Interviewer: The target is a UPF0033 domain-containing protein from Leptotrichiaceae.

Target sequence: MIKINCMGYNCPLPVIMLREKYPLIMSGKKILLVTDHNLAVQNIEYYCSLNNLEYKSEEVLKGVWEITVSK

Starting nanobody, numbered sequentially: QVQLVESGGGLVQAGGSLRLSCVVSGSISSNSLIGWYRQAPGKQRELVAAISSSDSFDYVDSVKGRFTISKDNAKKTVYLQMNSLKPEDTADYFCNLIDMIPDEPDVWGQGTQVTVSS

Computed backbone of the complex, before any changes:
Amino acid sequence: MIKINCMGYNCPLPVIMLREKYPLIMSGKKILLVTDHNLAVQNIEYYCSLNNLEYKSEEVLKGVWEITVSK
Amino acid sequence: QVQLVESGGGLVQAGGSLRLSCVVSGSISSNSLIGWYRQAPGKQRELVAAISSSDSFDYVDSVKGRFTISKDNAKKTVYLQMNSLKPEDTADYFCNLIDMIPDEPDVWGQGTQVTVSS
Repeated sequence: MIKINCMGYNCPLPVIMLREKYPLIMSGKKILLVTDHNLAVQNIEYYCSLNNLEYKSEEVLKGVWEITVSK
Repeated sequence: QVQLVESGGGLVQAGGSLRLSCVVSGSISSNSLIGWYRQAPGKQRELVAAISSSDSFDYVDSVKGRFTISKDNAKKTVYLQMNSLKPEDTADYFCNLIDMIPDEPDVWGQGTQVTVSS
């Protein structure tokens, strides 16, 4: 599982960092992205829906989300 | 067809400033983002800053507080104001049209060289 640490980053950086891993996702790798921006979670979920990627978002601490992404 | 043209690079002393411009021609979707990337010799191209159609923006940690991204929609131009330049900022700088649908090829400009002398 590949971890992307997006703590402290505002939109649109988190979704861009995820998009940069798209070839790895399509090769079967799983991504764990961490963010403290609620709007970044929404943008990533939209990106995943547009690209038919599976995702699960979880608020693991107050104000901190983990998003797992796979093909 | 979309084209991107960078300009504004040059040679500058450490502590100096430059403003890069990225002129966008053609039609872009509301889902597209414009990013500034840089590539130093022998290194991989890296993201520097990005801005969305809704004017959300951010920077990588190494340039935060020194670089400012902005846009002028009337001129179809995205700017990167670079202040307090350091020798480690030396690179080719590229603007990139980032589409949220990865099946589309990325659109890149030709780049503009920034050289910061000590």

All structures and binding outcomes here are computed, with no experiments behind them.

What does Ile51Phe/Ile98Asp do to the nanobody?

Designer: Predicted binding is reduced. In CDR3, Ile98 lies against target Ile16 and Arg19; aspartate forms a salt bridge with the arginine but abandons Ile16, and binder Asp99 loses its backbone hydrogen bond. Lost hydrophobic contact may outweigh the charge pairing, though Phe51, still just grazing the target, could contribute.

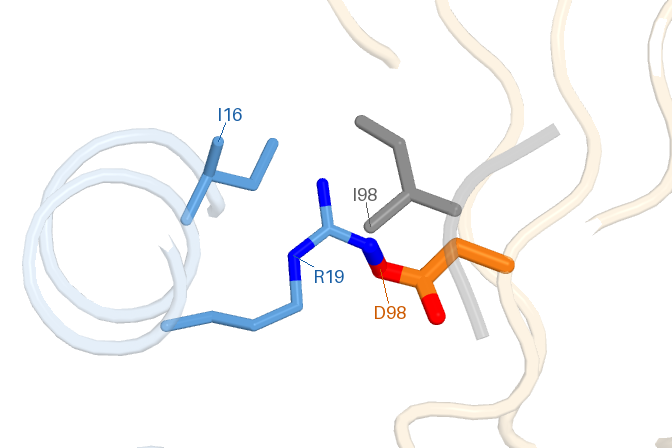
Ile98Asp near target Ile16 and Arg19, with the old side chain gray, the new one orange and target residues blue. In every panel, a dashed line is a polar contact in that particular model; the text goes by what most predictions agree on, which may be fewer bonds.

Interviewer: And Ile51Val/Phe57Trp, in CDR2?

Designer: That is expected to hurt. Trp57 keeps the backbone pairing with target Cys11 but loses a hydrogen bond to Asn10, while position 51 still skims target Pro12. Either size change might shift the loop.

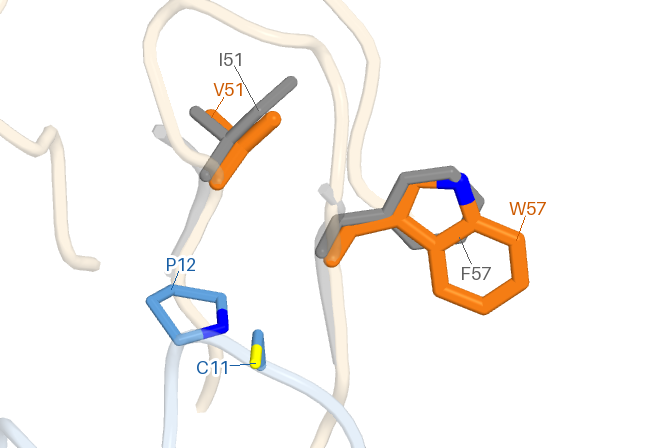
Phe57Trp and Ile51Val near target Cys11 and Pro12.

Interviewer: What about Leu33Tyr/Asp103Gly?

Designer: Predicted binding is essentially unchanged, so the starting design remains the current lead. In CDR1, tyrosine adds target Val15 to leucine's contacts with Pro12 and Ile16, without evident benefit. Position 103 has no lasting contact either way.

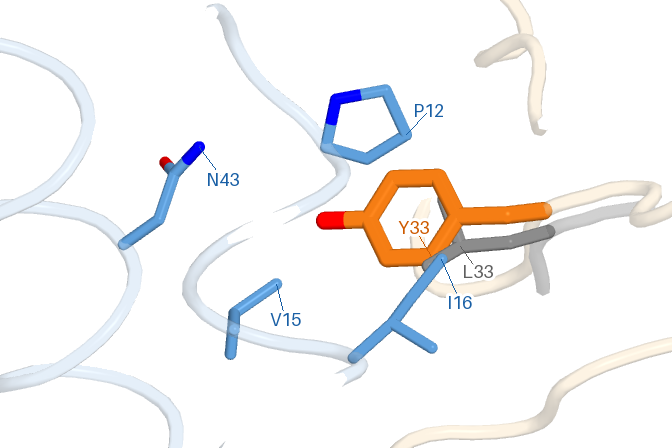
Leu33Tyr beside target Pro12, Val15 and Ile16.

Interviewer: How does Ala50Trp/Pro102Asn fare?

Designer: It is far inferior by the score, with no reliable binding arrangement. Ala50 sits just off target Pro12, Leu13 and Ile16, where tryptophan may not fit. Pro102, which rests on target Tyr22, Tyr47 and Asn51, changes too, so the cause is uncertain.

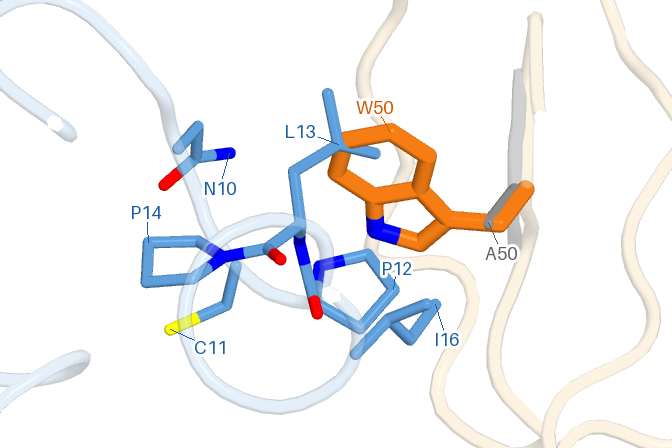
Ala50Trp, overlaid on the earlier pose, near target Pro12, Leu13 and Ile16.

Interviewer: Next is Ile98Trp/Glu104Leu.

Designer: This is predicted to boost binding and becomes the current lead. Trp98 keeps target Ile16 and Arg19 and also reaches Val15 and Tyr47, a largely nonpolar patch suited to a broad ring. Binder Leu47 and Ala50 gain packing, while Met100 shifts toward target Tyr46 and two backbone hydrogen bonds disappear. Position 104 makes no steady contact, so tryptophan is the likelier contributor, although neither replacement is isolated.

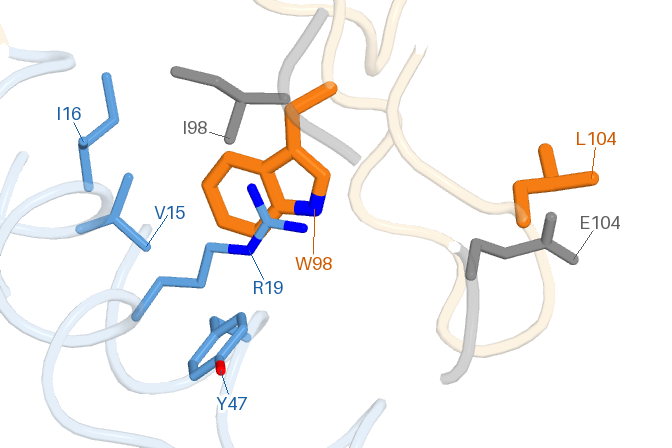
Ile98Trp and Glu104Leu, with target Val15, Ile16, Arg19 and Tyr47.

Interviewer: From there, what does Trp98Asp/Asp106Glu do?

Designer: Predicted binding is sharply reduced. Both new side chains form salt bridges with target Arg19, as Asp106 already did, but position 98 loses Val15, Ile16 and Tyr47. Charge seems a poor substitute for covering that patch.

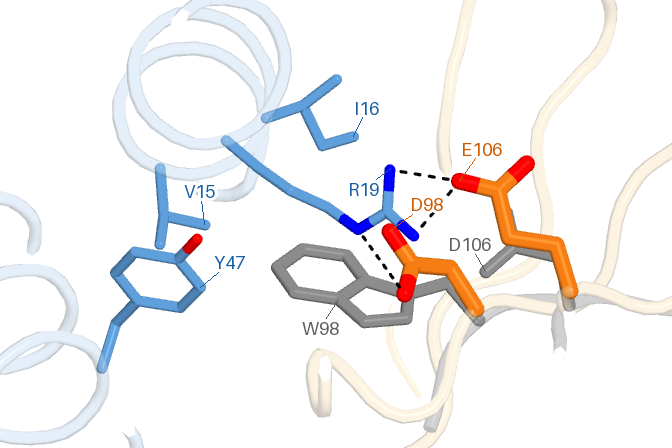
Trp98Asp and Asp106Glu, with target Val15, Ile16, Arg19 and Tyr47.

Interviewer: And Pro102Tyr/Asp106Glu?

Designer: That is computed to be highly unfavorable. In the current lead, Pro102 touches target Leu50 and Asn51; tyrosine holds no steady contact. Glu106 preserves the bridge to target Arg19, which points toward position 102, though glutamate's extra length may also matter.

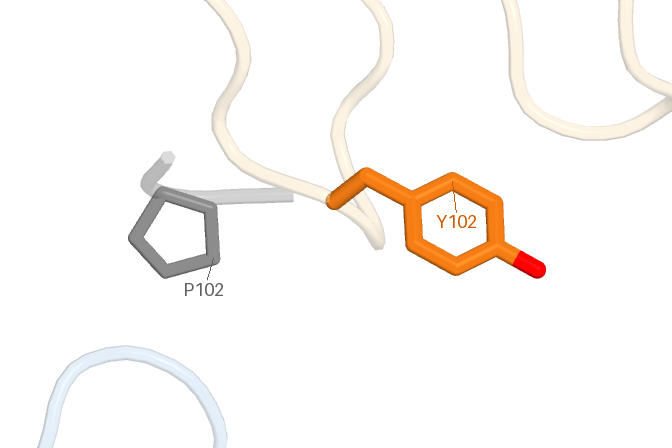
Pro102Tyr, with the old binder overlaid on the new pose and no target residue close enough to draw.

Interviewer: What happens with Asn31Val/Ile51Asp?

Designer: It is expected to hurt badly, and no dependable pose emerges. Asn31 only brushes target Tyr46, and Ile51 target Pro12, so contacts explain little. Position 51 usually faces a nanobody's core, where a charge could unsettle CDR2.

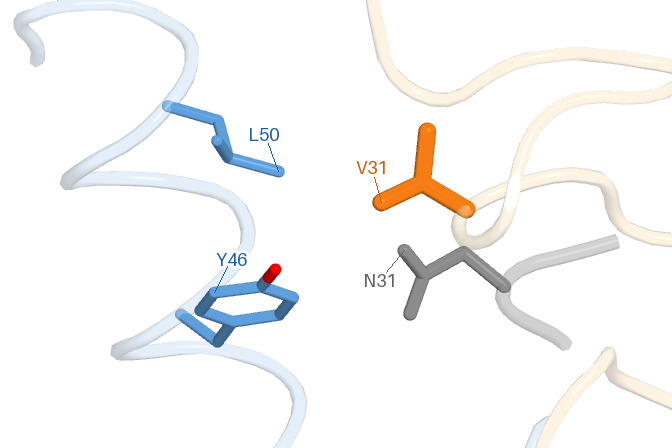
Asn31Val near target Tyr46 and Leu50.

Interviewer: What about Ser56Gly/Asp58Thr?

Designer: Predicted binding is greatly reduced, leaving the complex ill-defined. Ser56 sits against target Cys11, while Asp58 contacts target Tyr9, Asn10 and Leu13 and hydrogen-bonds to Asn10's backbone. Threonine may not reproduce that fit, and glycine could loosen the loop.

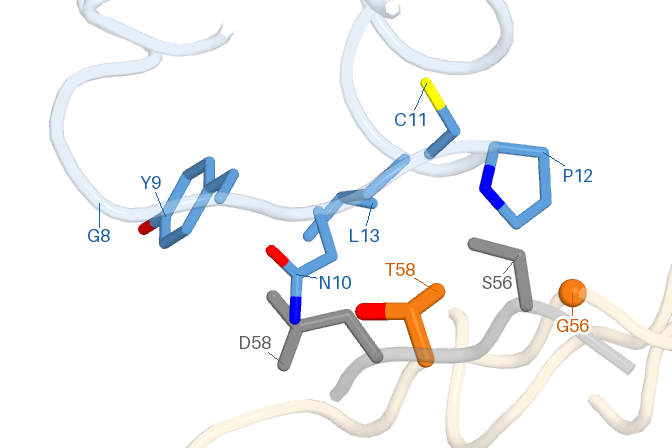
Asp58Thr and Ser56Gly beside the target stretch from Gly8 to Leu13.

Interviewer: And Ile51Leu/Ser56Leu?

Designer: By the score it is about level, and the current lead stays. Leu51 remains hydrophobic and peripheral, and Leu56 keeps the contact with target Cys11. Binder Ser52 gains packing and Met100 a backbone hydrogen bond, to no net advantage.

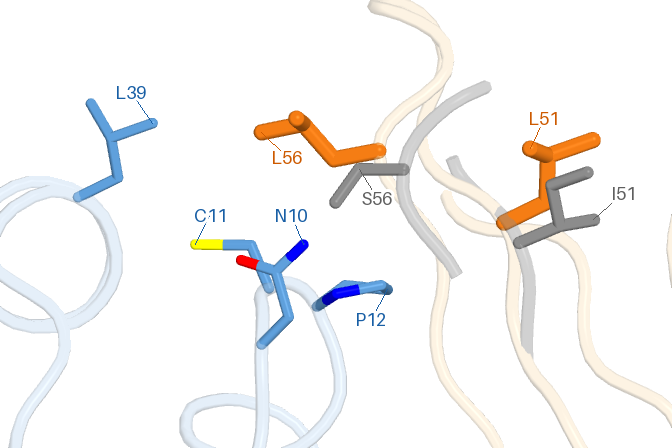
Ser56Leu and Ile51Leu near target Asn10, Cys11 and Pro12.

Interviewer: How does the round with Asp58Thr/Pro102Ser go?

Designer: It is computed to be very unfavorable, without a trustworthy pose. The replacements alter two separate contact sites, by target Asn10 and Asn51. Threonine at 58 recurs with a different partner, which raises suspicion of it.

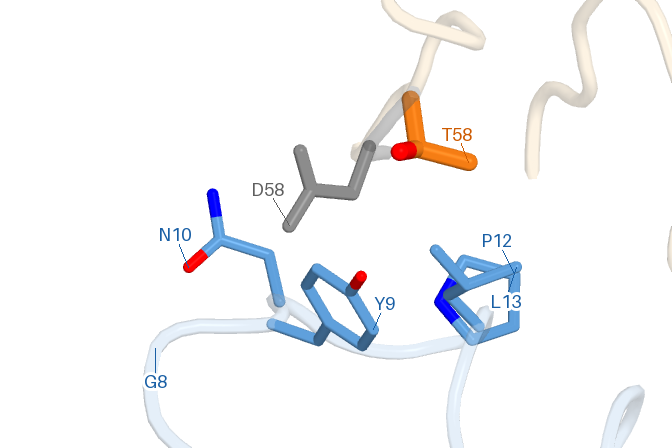
Asp58Thr near target Tyr9, Asn10 and Leu13.

Interviewer: And Asp58Val/Pro102Tyr?

Designer: That is predicted to diminish binding severely; the nanobody cannot be placed with confidence. Valine's side chain cannot hydrogen-bond to target Asn10. Tyr102 has already accompanied a large loss, so both are suspect.

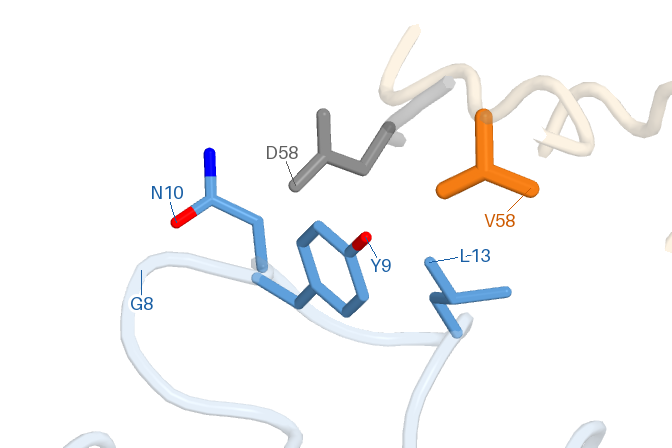
Asp58Val near target Tyr9, Asn10 and Leu13.

Interviewer: What about Ser52Lys/Asp58Val?

Designer: It is much inferior by the score, again with no settled pose. Besides losing aspartate's hydrogen bond, it puts a long, charged lysine where serine skims target Pro12, possibly crowding the interface.

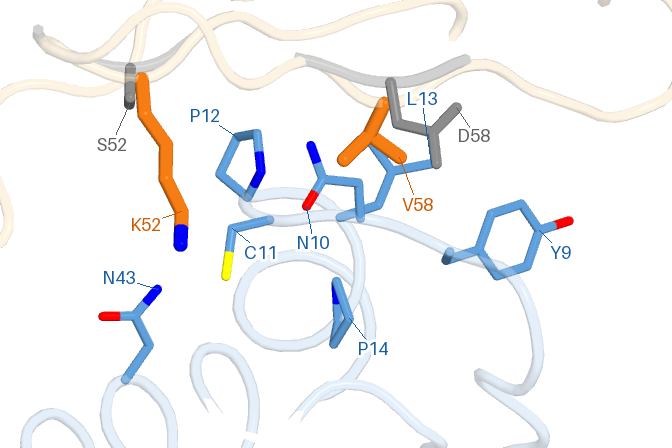
Asp58Val and Ser52Lys, overlaid on the earlier pose, near target Asn10, Pro12 and Leu13.

Interviewer: What does Pro102Arg/Asp106Ser do?

Designer: Predicted binding is reduced. Arg102 keeps target Asn51 but lets go of Leu50, and Ser106 offers target Arg19 a hydrogen bond in place of the salt bridge. A more positive CDR3 may suit that arginine poorly.

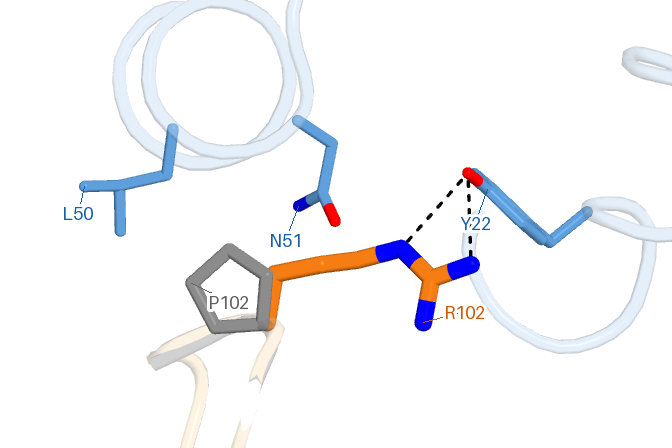
Pro102Arg near target Tyr22, Leu50 and Asn51.

Interviewer: And Ile51Tyr/Ser56Gly?

Designer: The pair is expected to hurt considerably. Gly56 retains only a glancing contact with target Cys11, although binder Asp55 moves against it. Tyr51 adds nothing at the interface, and its bulk might distort CDR2.

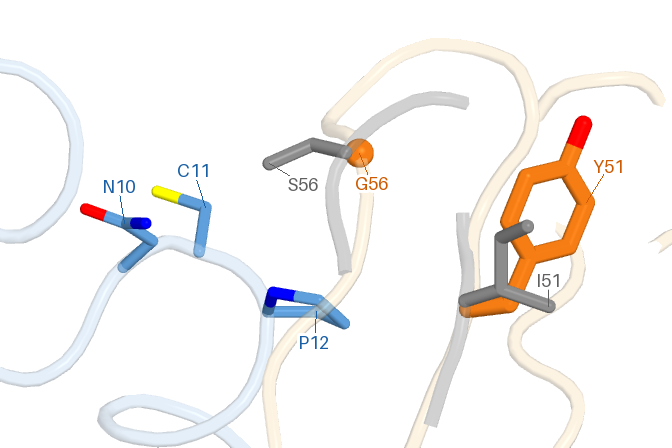
Ser56Gly and Ile51Tyr near target Asn10, Cys11 and Pro12.

Interviewer: How about Pro102Ile/Asp106Gly?

Designer: It is computed to be unfavorable. Ile102 trades target Leu50 for Tyr22 and gains a backbone hydrogen bond to Asn51, but Gly106 loses Arg19 altogether. The missing salt bridge plausibly outweighs the new contacts.

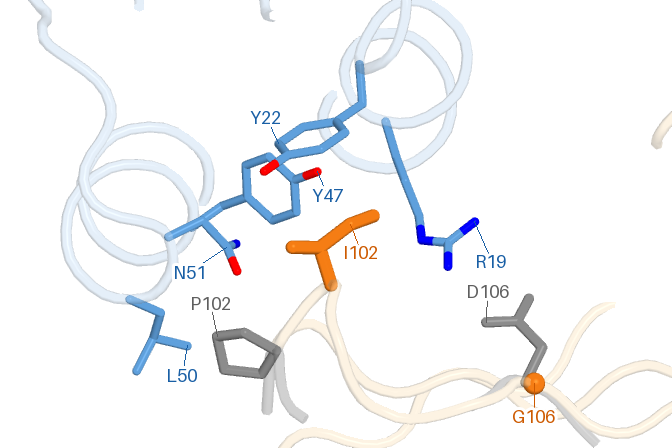
Pro102Ile and Asp106Gly, with target Arg19, Tyr22 and Asn51.

Interviewer: And Phe57Gly/Asp58Asn?

Designer: Predicted binding is reduced drastically, with no credible pose. Asparagine resembles aspartate in shape but lacks its charge, and glycine may loosen the backbone that pairs with target Cys11. Their effects cannot be separated.

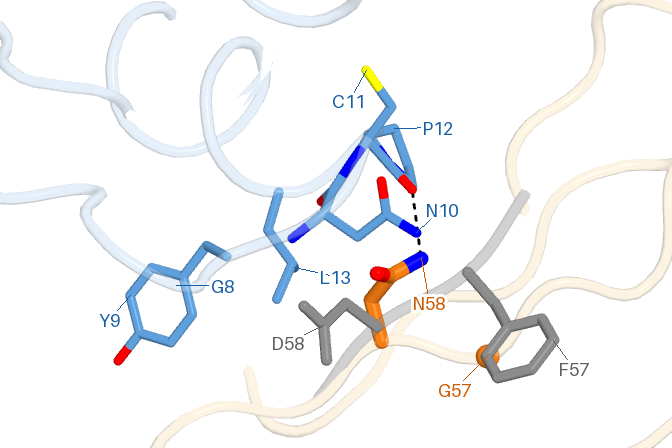
Asp58Asn and Phe57Gly near target Tyr9, Asn10 and Cys11.

Interviewer: What comes of Asp58His/Met100Trp?

Designer: It is predicted to diminish binding heavily, and the docking is unresolved. Rings replace both the compact aspartate by target Asn10 and the flexible methionine on target Tyr46. Either may be too bulky.

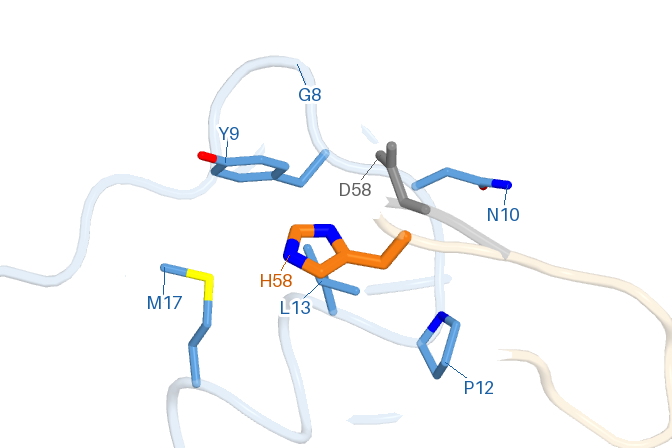
Asp58His, overlaid on the earlier pose, near target Tyr9, Asn10 and Leu13.

Interviewer: And Ser56Asn/Pro102Asn?

Designer: Predicted binding is improved, making this the current lead. Asn56 keeps the contact with target Cys11. Asn102 gives up target Leu50 but nestles against Tyr22, Tyr47 and Asn51, hydrogen-bonding to Tyr47 and, through backbone, to Asn51. Binder Met100 leaves target Tyr46 and regains its own bond to Asn51. A small amide seems to suit this polar, aromatic patch, though Asn56 may share the credit. In hindsight, Ala50Trp looks the likelier problem in the earlier Asn102 round.

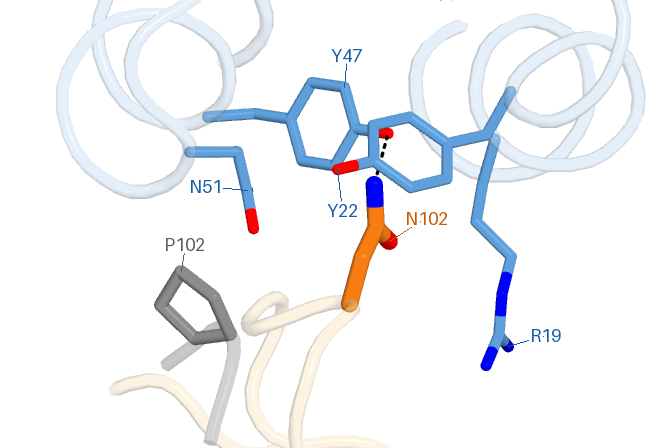
Pro102Asn, with the old binder overlaid on the new pose, near target Tyr22, Tyr47 and Asn51.

Interviewer: Which design is best overall?

Designer: The one carrying Ser56Asn/Ile98Trp/Pro102Asn/Glu104Leu. It is far superior to the start by the score, and its interface is confidently predicted.

Its sequence is: QVQLVESGGGLVQAGGSLRLSCVVSGSISSNSLIGWYRQAPGKQRELVAAISSSDNFDYVDSVKGRFTISKDNAKKTVYLQMNSLKPEDTADYFCNLWDMINDLPDVWGQGTQVTVSS

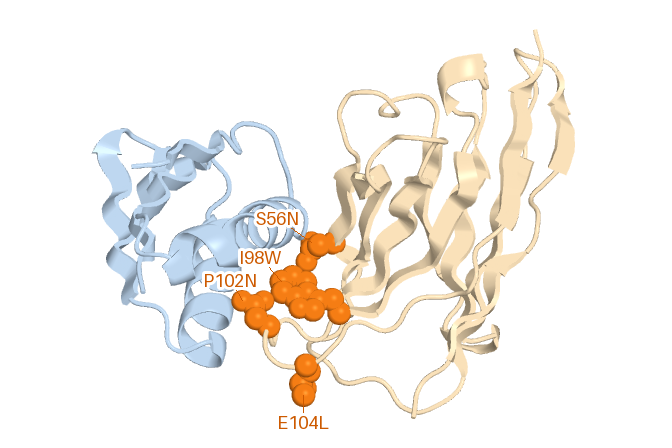
The final complex, with the target pale blue, the binder pale orange and the changed side chains as orange spheres.

Interviewer: So what does this target want from a binder?

Designer: The predictions favor a large aromatic at binder position 98 over target Val15, Ile16, Arg19 and Tyr47, a small amide at 102 by target Tyr47 and Asn51, and aspartate at 106 facing target Arg19. Hydrophobic binder residues Leu33, Leu47 and Ala50 cover target Pro12, Leu13 and Ile16.

In CDR2, they favor Phe57, backbone-paired with target Cys11, and Asp58 against target Asn10. Every design replacing Asp58 loses its well-defined pose, though always alongside another replacement. Binder position 56 accepts serine, leucine or asparagine, and 51 does best as isoleucine or leucine.

With the same caution about paired changes, the predictions argue against bulk at binder position 50, glycine at 56 or 57, aspartate at 98, tyrosine at 102 and giving up the salt bridge at 106.